The target was the prophage CP4-57 regulatory protein (AlpA) from Alphaproteobacteria.

Target sequence: MKIEDGRKTLATREDLKRMGINVSRTTLLRWELNGRFPRRIRMGGTSVAWFMSEIQDWLADRADERTRTHYAEY

Starting nanobody, numbered sequentially along the chain: EVQLLESGGGEVQPGGSLRLSCAASGFTFSNYQMSWYRQAPGKQREWVSVILGDGGTFYAESVKGRFTISRDNAKNTLYLQMSSLRAEDTAVYYCAKFDIEDYLDVTIYWGQGTLVTVKP

Backbone model:
Amino acid sequence: MKIEDGRKTLATREDLKRMGINVSRTTLLRWELNGRFPRRIRMGGTSVAWFMSEIQDWLADRADERTRTHYAEY
Amino acid sequence: EVQLLESGGGEVQPGGSLRLSCAASGFTFSNYQMSWYRQAPGKQREWVSVILGDGGTFYAESVKGRFTISRDNAKNTLYLQMSSLRAEDTAVYYCAKFDIEDYLDVTIYWGQGTLVTVKP
Repeated sequence: MKIEDGRKTLATREDLKRMGINVSRTTLLRWELNGRFPRRIRMGGTSVAWFMSEIQDWLADRADERTRTHYAEY
Repeated sequence: EVQLLESGGGEVQPGGSLRLSCAASGFTFSNYQMSWYRQAPGKQREWVSVILGDGGTFYAESVKGRFTISRDNAKNTLYLQMSSLRAEDTAVYYCAKFDIEDYLDVTIYWGQGTLVTVKP
């Protein structure tokens, strides 16, 4: 079976909270507008979601940045 | 102290199956989401699948229906069952653990990777 370019897996705000991304709606929006978090997708009405792949890749990129940071030794 | 050790990679024919394992230690395994990523030669690392602490699973569209993520909390082991393998699945596969703190302060722990090669 060939899989054509279909719909990407979506994450809801509740999914983000279950993943440990537990910030207010206002904070997320501010981060999205400043380019610090993946942009939401409008689903119709007031519903929003995010592409799960973008969230997961964003998490990995943030961690890579932290790995390259010099932390104080204890 | 967090350690992740992948295994189960190897060579396989197109259409074949493999099961990858990731043995975890140094943390309370059941409390954390666990993920698989992969990196093909010369390409960016890409997300494959995640299993949340409550058992919810999500898949990248390219592997949906072919790969199954699972975990055995009693054995502190994460699994990826891969079926209907294709040449584009050839990559080093990594398991990952995320610590996400206040202000989205993220730490990730990677395993060393296990190579999967799909050959004609």

All structures and outcomes here were computed rather than measured, so read any effect on binding as a prediction.

The first variant was F58→Y/L104→I. In the binder's CDR2, F58 lay against target T9, D15 and M52. In CDR3, L104 nestled among target I21, V23, W31, F37 and W58, with a backbone hydrogen bond to R62. The pair was inferior to the start by the score. Y58 hydrogen-bonded to target D15 and touched K8, L10 and M52, but I104 only grazed R62. Isoleucine branches closer to the backbone than leucine and may have fitted the hydrophobic patch poorly.

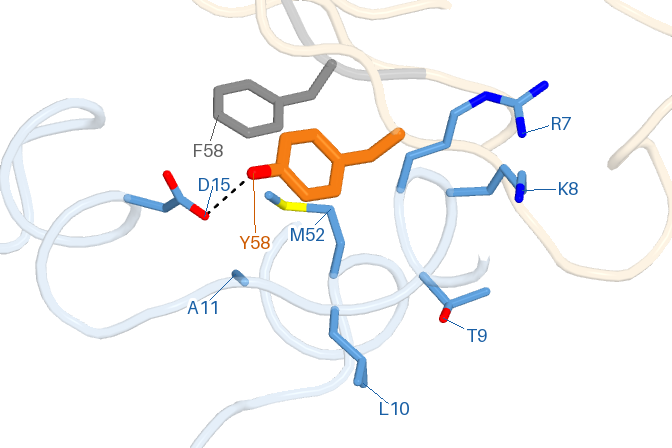
F58→Y near target K8, L10, D15 and M52, with the old side chain gray, the new one orange and target residues blue. In every panel, a dashed line is a polar contact in that particular model; some don't hold up in repeat predictions, and the text doesn't count them.

S35→N/F58→L changed a CDR1 serine that brushed target Q56, along with the ring resting on target M52. By the score, it was far inferior to the start. The model could not place this binder reliably, so its contacts were unknown. Losing the broad aromatic face was one possible cause, and crowding near Q56 another.

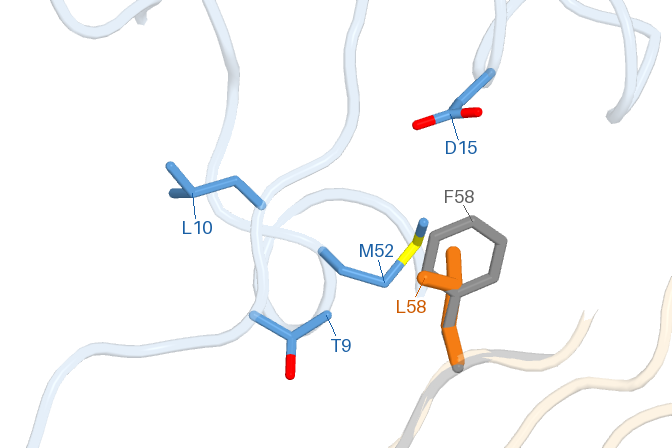
F58→L overlaid on the earlier pose, beside target T9, L10, D15 and M52.

In CDR2, D54→W/G56→D replaced the aspartate that formed a salt bridge with target R18 and a glycine at that arginine's edge. The score rated it inferior to the start. D56 took over the salt bridge, while W54 found no lasting partner. The relocated acid also sat near target D15, where repulsion between like charges probably worked against it.

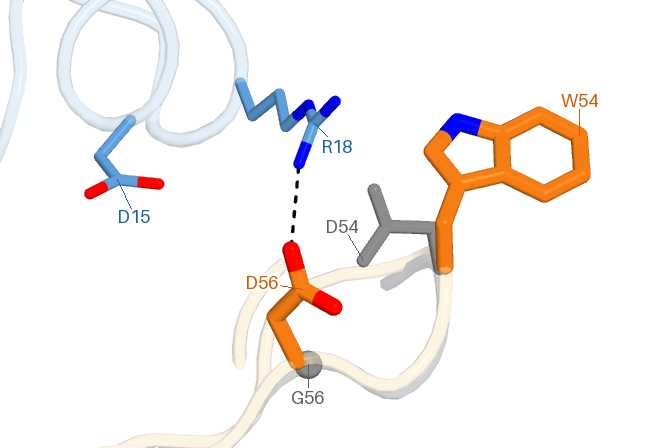
D54→W and G56→D with target D15 and R18.

Next came Q33→E/I108→F. Q33 in CDR1 touched target M19 and hydrogen-bonded to its backbone, while I108 in CDR3 leaned on target A63. This variant was inferior by the score. Both new residues kept their packing partners, but the bond to M19 vanished, as did binder backbone bonds to target T9 and D57. Glutamate lacks glutamine's amide donor, which could explain the loss at M19.

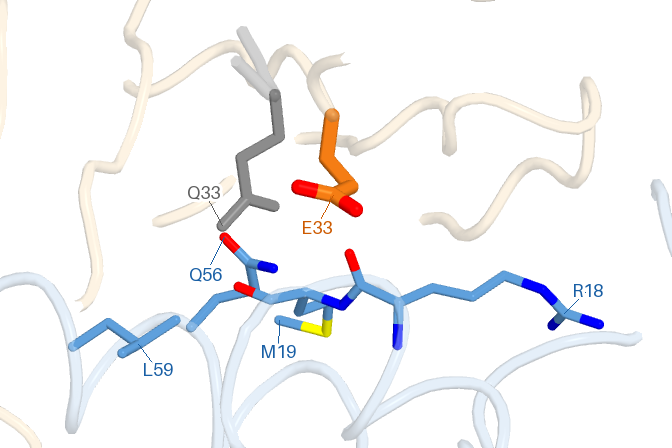
Q33→E among target R18, M19, Q56 and L59.

L52→Y/Y59→H altered two CDR2 residues: L52 sat against target R18 and M19, and the backbone of Y59 bonded to target T9. The result was inferior to the start by the score. No dependable binding arrangement emerged, though tyrosine may have been too bulky for the leucine's place.

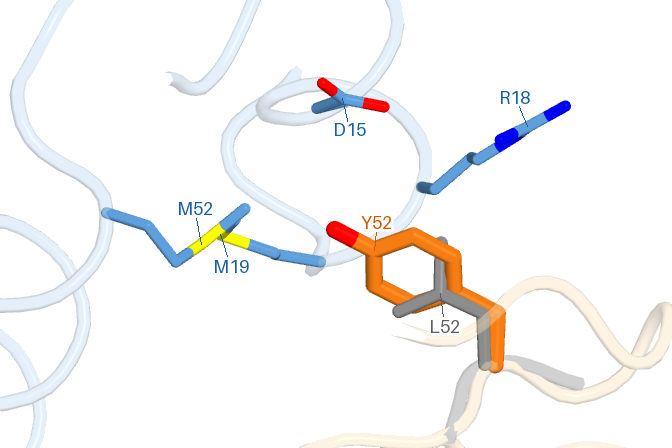
L52→Y beside target D15, R18, M19 and M52.

S35→R/D54→Y/I100→L involved all three CDRs. S35 lay at the edge of target Q56, D54 paired with target R18, and I100 contacted target G20 and L59. The score placed it far inferior to the start. Its position on the target was uncertain. Forcing a long, charged arginine into a serine's space while removing a salt bridge seemed a plausible cause.

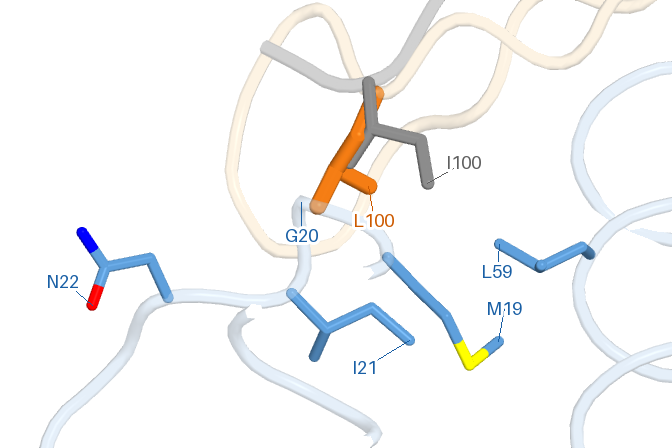
I100→L superimposed on the earlier pose, near target G20, I21 and L59.

F58→V/Y103→P/I108→P replaced the CDR2 ring on target M52, a CDR3 tyrosine that skimmed target W31 and R62, and the isoleucine on target A63. By the score, the start was superior. Without a trustworthy complex, the reason stayed open. Prolines restrict the backbone and might have reshaped CDR3, while valine offered less surface than phenylalanine.

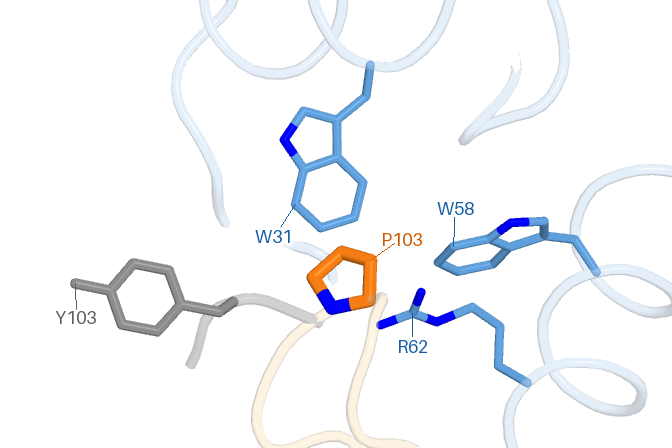
Y103→P laid onto the earlier pose, with target W31, W58 and R62.

F58→Q/I100→L changed the binder residue covering target T9, D15 and M52 and the one meeting target G20 and L59. It proved far inferior by the score. The model settled on no clear placement. A polar amide was probably a poor substitute for a ring against methionine, although the leucine could have contributed.

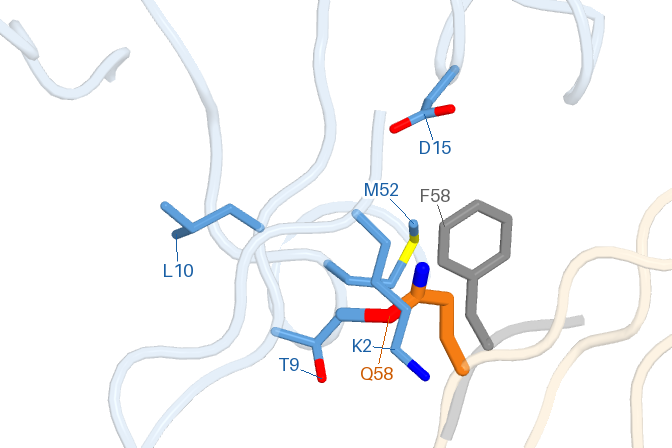
F58→Q near target T9, L10, D15 and M52.

In L52→N/D54→G/V106→I, both original CDR2 residues contacted target R18, and V106 in CDR3 rested on target L59 and R62. This combination came out inferior by the score. Its contacts could not be read with confidence, but giving up both the packing and the charge pairing at R18 was a likely cost.

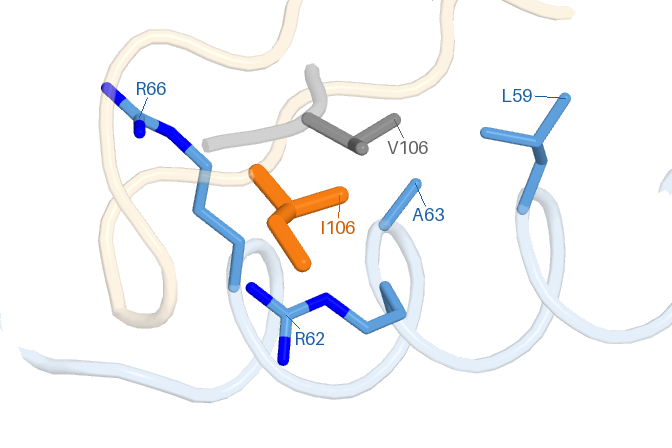
V106→I overlaid on the earlier pose, beside target L59, R62, A63 and R66.

V50→G/D54→E changed the CDR2 valine touching target Q56 and the acid paired with target R18. The score judged it inferior to the start, and no reliable complex was predicted. Glycine may have left a gap and loosened the strand, while glutamate kept the charge but altered its reach.

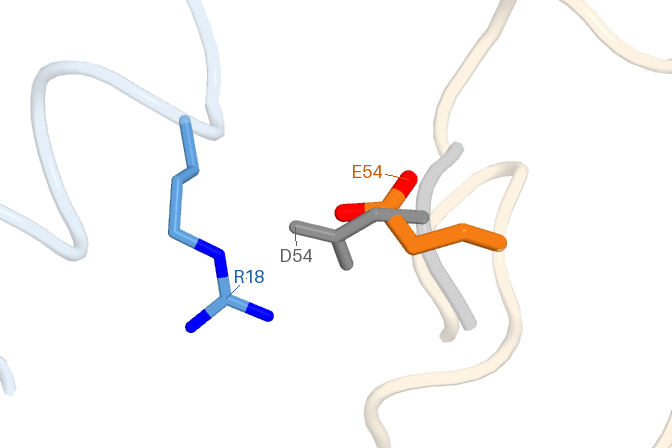
D54→E placed on the earlier pose, with target R18.

Q33→E/F58→N swapped the binder's hydrogen-bond partner for target M19 and its ring over target M52. The variant was far inferior by the score, leaving the start as the best design so far. Its placement was unresolved, though the result fitted the idea that position 58 preferred a large nonpolar face.

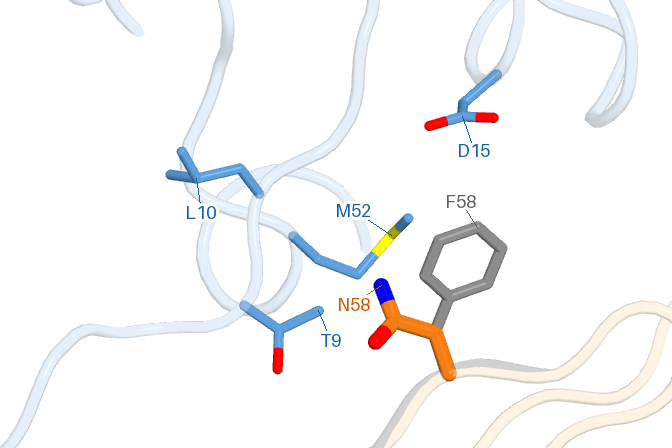
F58→N superimposed on the earlier pose, near target T9, L10, D15 and M52.

D105→K/T107→S changed two CDR3 residues that engaged target R66, through a salt bridge and a hydrogen bond respectively. It was superior by the score and became the best design so far. K105 and S107 made only glancing contact with R66. Elsewhere, binder V50 gained target M52, and F58 traded target T9 for K8. The local contacts did not explain the gain, though releasing R66 may have let the binder settle differently.

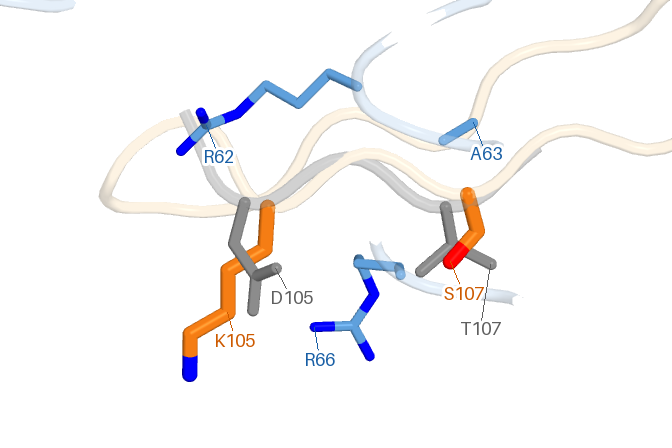
D105→K and T107→S beside target R62, A63 and R66.

On that new background came Q33→M/I100→V/V106→I. Q33 had bonded to target M19, I100 had touched target G20 and L59, and V106 had met target L59, R62 and A63. The variant was about level by the score and was not kept. M33 lay against M19 without the hydrogen bond, V100 retained only G20, and I106 additionally reached target W58. Gains and losses may have cancelled.

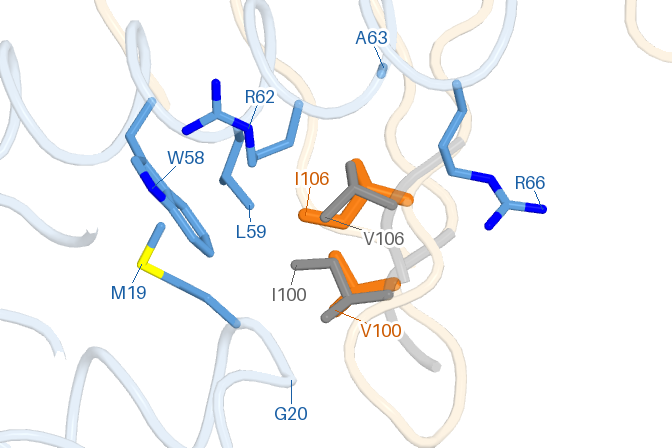
V106→I and I100→V with target G20, W58, L59, R62 and A63.

Q33→M/I100→V/I108→V repeated the swaps facing target M19 and G20, this time also shortening the CDR3 residue on target A63. The score rated it superior to the best design so far, and all three swaps were carried forward. M33, V100 and V108 touched M19, G20 and A63 respectively, and binder L52 gained contact with target D15 and M19. Comparison with the previous variant pointed to valine over isoleucine at 106, 108 or both, perhaps because smaller side chains sat more easily against the target helix.

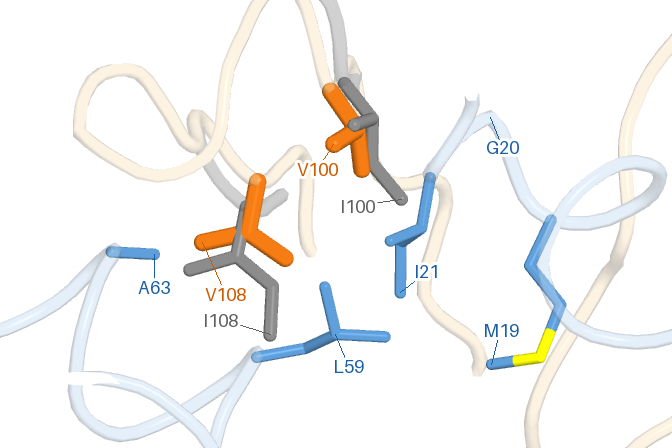
I100→V and I108→V near target G20, L59 and A63.

F29→V/N31→D changed two CDR1 residues with no persistent target contact. This pair was superior by the score and joined the best design so far. Neither new residue held on to the target either. Binder R45 gained a salt bridge with target D61, while some packing elsewhere disappeared. The contacts gave no clear explanation, so an indirect effect through loop shape or charge was only a guess.

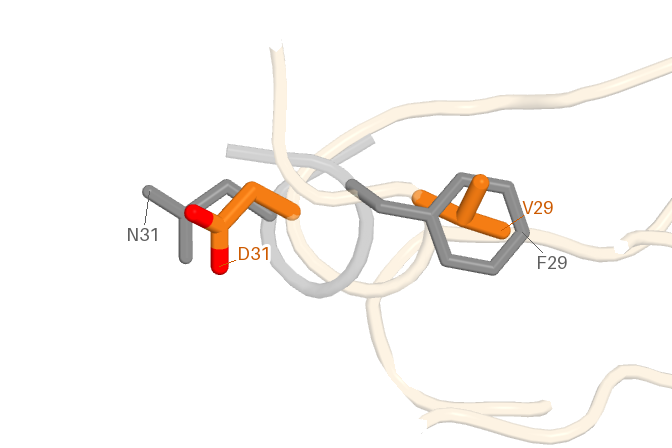
F29→V and N31→D, with the old binder laid onto the new pose and no target residue near enough to draw.

Within CDR3, F98→L/V100→I/S107→T changed residues that lay on target L59 and A60, touched G20, and brushed A63 and R66, respectively. The score was essentially unchanged, and the swaps were dropped. L98 kept only L59, I100 added target I21 and L59, and T107 grazed A63. Extra packing at 100 may have offset the smaller side chain at 98.

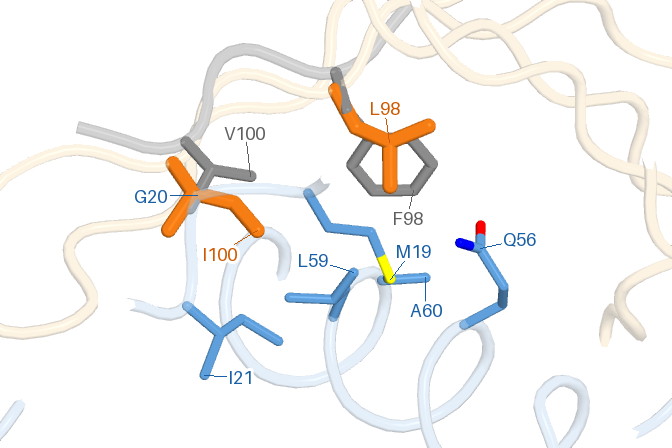
V100→I and F98→L among target G20, I21, L59 and A60.

F98→V/L104→M/Y109→T also stayed within CDR3. F98 covered target L59 and A60, L104 touched target I21 and W31, and Y109 had no stable partner. By the score it was comparable to the best design so far and was not adopted. V98 scarcely reached L59, and T109 still lacked a partner. M104 kept leucine's contacts, including the backbone bond to target R62, and added V23 and W58. Flexible methionine may have suited that patch well enough to balance the lost ring.

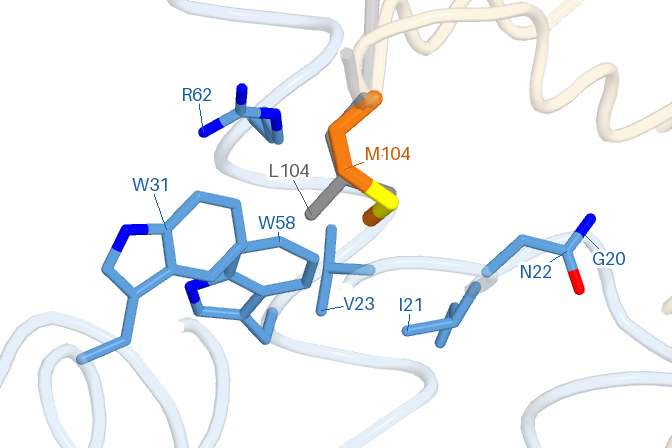
L104→M beside target I21, V23, W31, W58 and R62.

The best design overall carried F29→V/N31→D/Q33→M/I100→V/D105→K/T107→S/I108→V. It was far superior to the start by the score, and its interface was predicted with moderate confidence.

Final sequence: EVQLLESGGGEVQPGGSLRLSCAASGFTVSDYMMSWYRQAPGKQREWVSVILGDGGTFYAESVKGRFTISRDNAKNTLYLQMSSLRAEDTAVYYCAKFDVEDYLKVSVYWGQGTLVTVKP

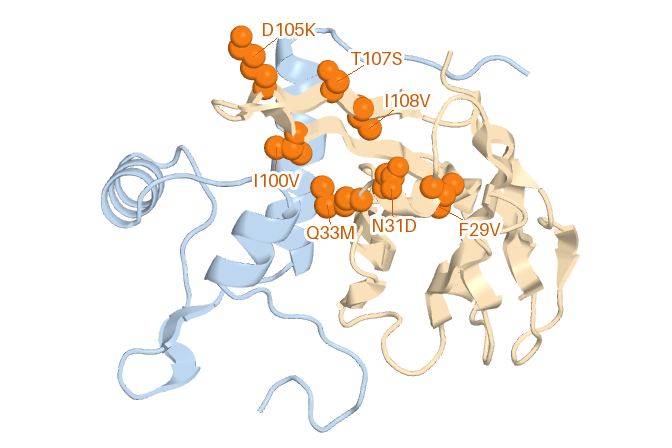
The whole final complex, with the target pale blue, the binder pale orange and side chains that differ from the start as orange spheres.

Against this target, the predictions favored hydrophobic packing supported by a few polar contacts. In CDR2, that meant phenylalanine at 58 against target L10 and M52, V50 and L52 against target M52 and M19, and aspartate at 54 facing target R18. Every variant altering those positions was inferior, although none changed just one residue. Methionine at binder 33 was accommodated beside target M19. The framework also contributed, with Y37 on target Q56, W47 on M52, S53 and Q56, and R45 paired with D61 and D64, but these positions were never varied.

In CDR3, the predictions favored leucine or methionine at 104 for the patch around target I21 and W31, and compact valines at 106 and 108 along the target helix bearing L59 and A63. Binder positions 98 and 100 tolerated some change in nonpolar size, and a salt bridge to target R66 was dispensable. With the caveat that swaps always came in groups, the predictions argued against losing the ring at 58, enlarging S35, placing an acid at 33 or close to target D15, using isoleucine at 104, and introducing prolines into CDR3.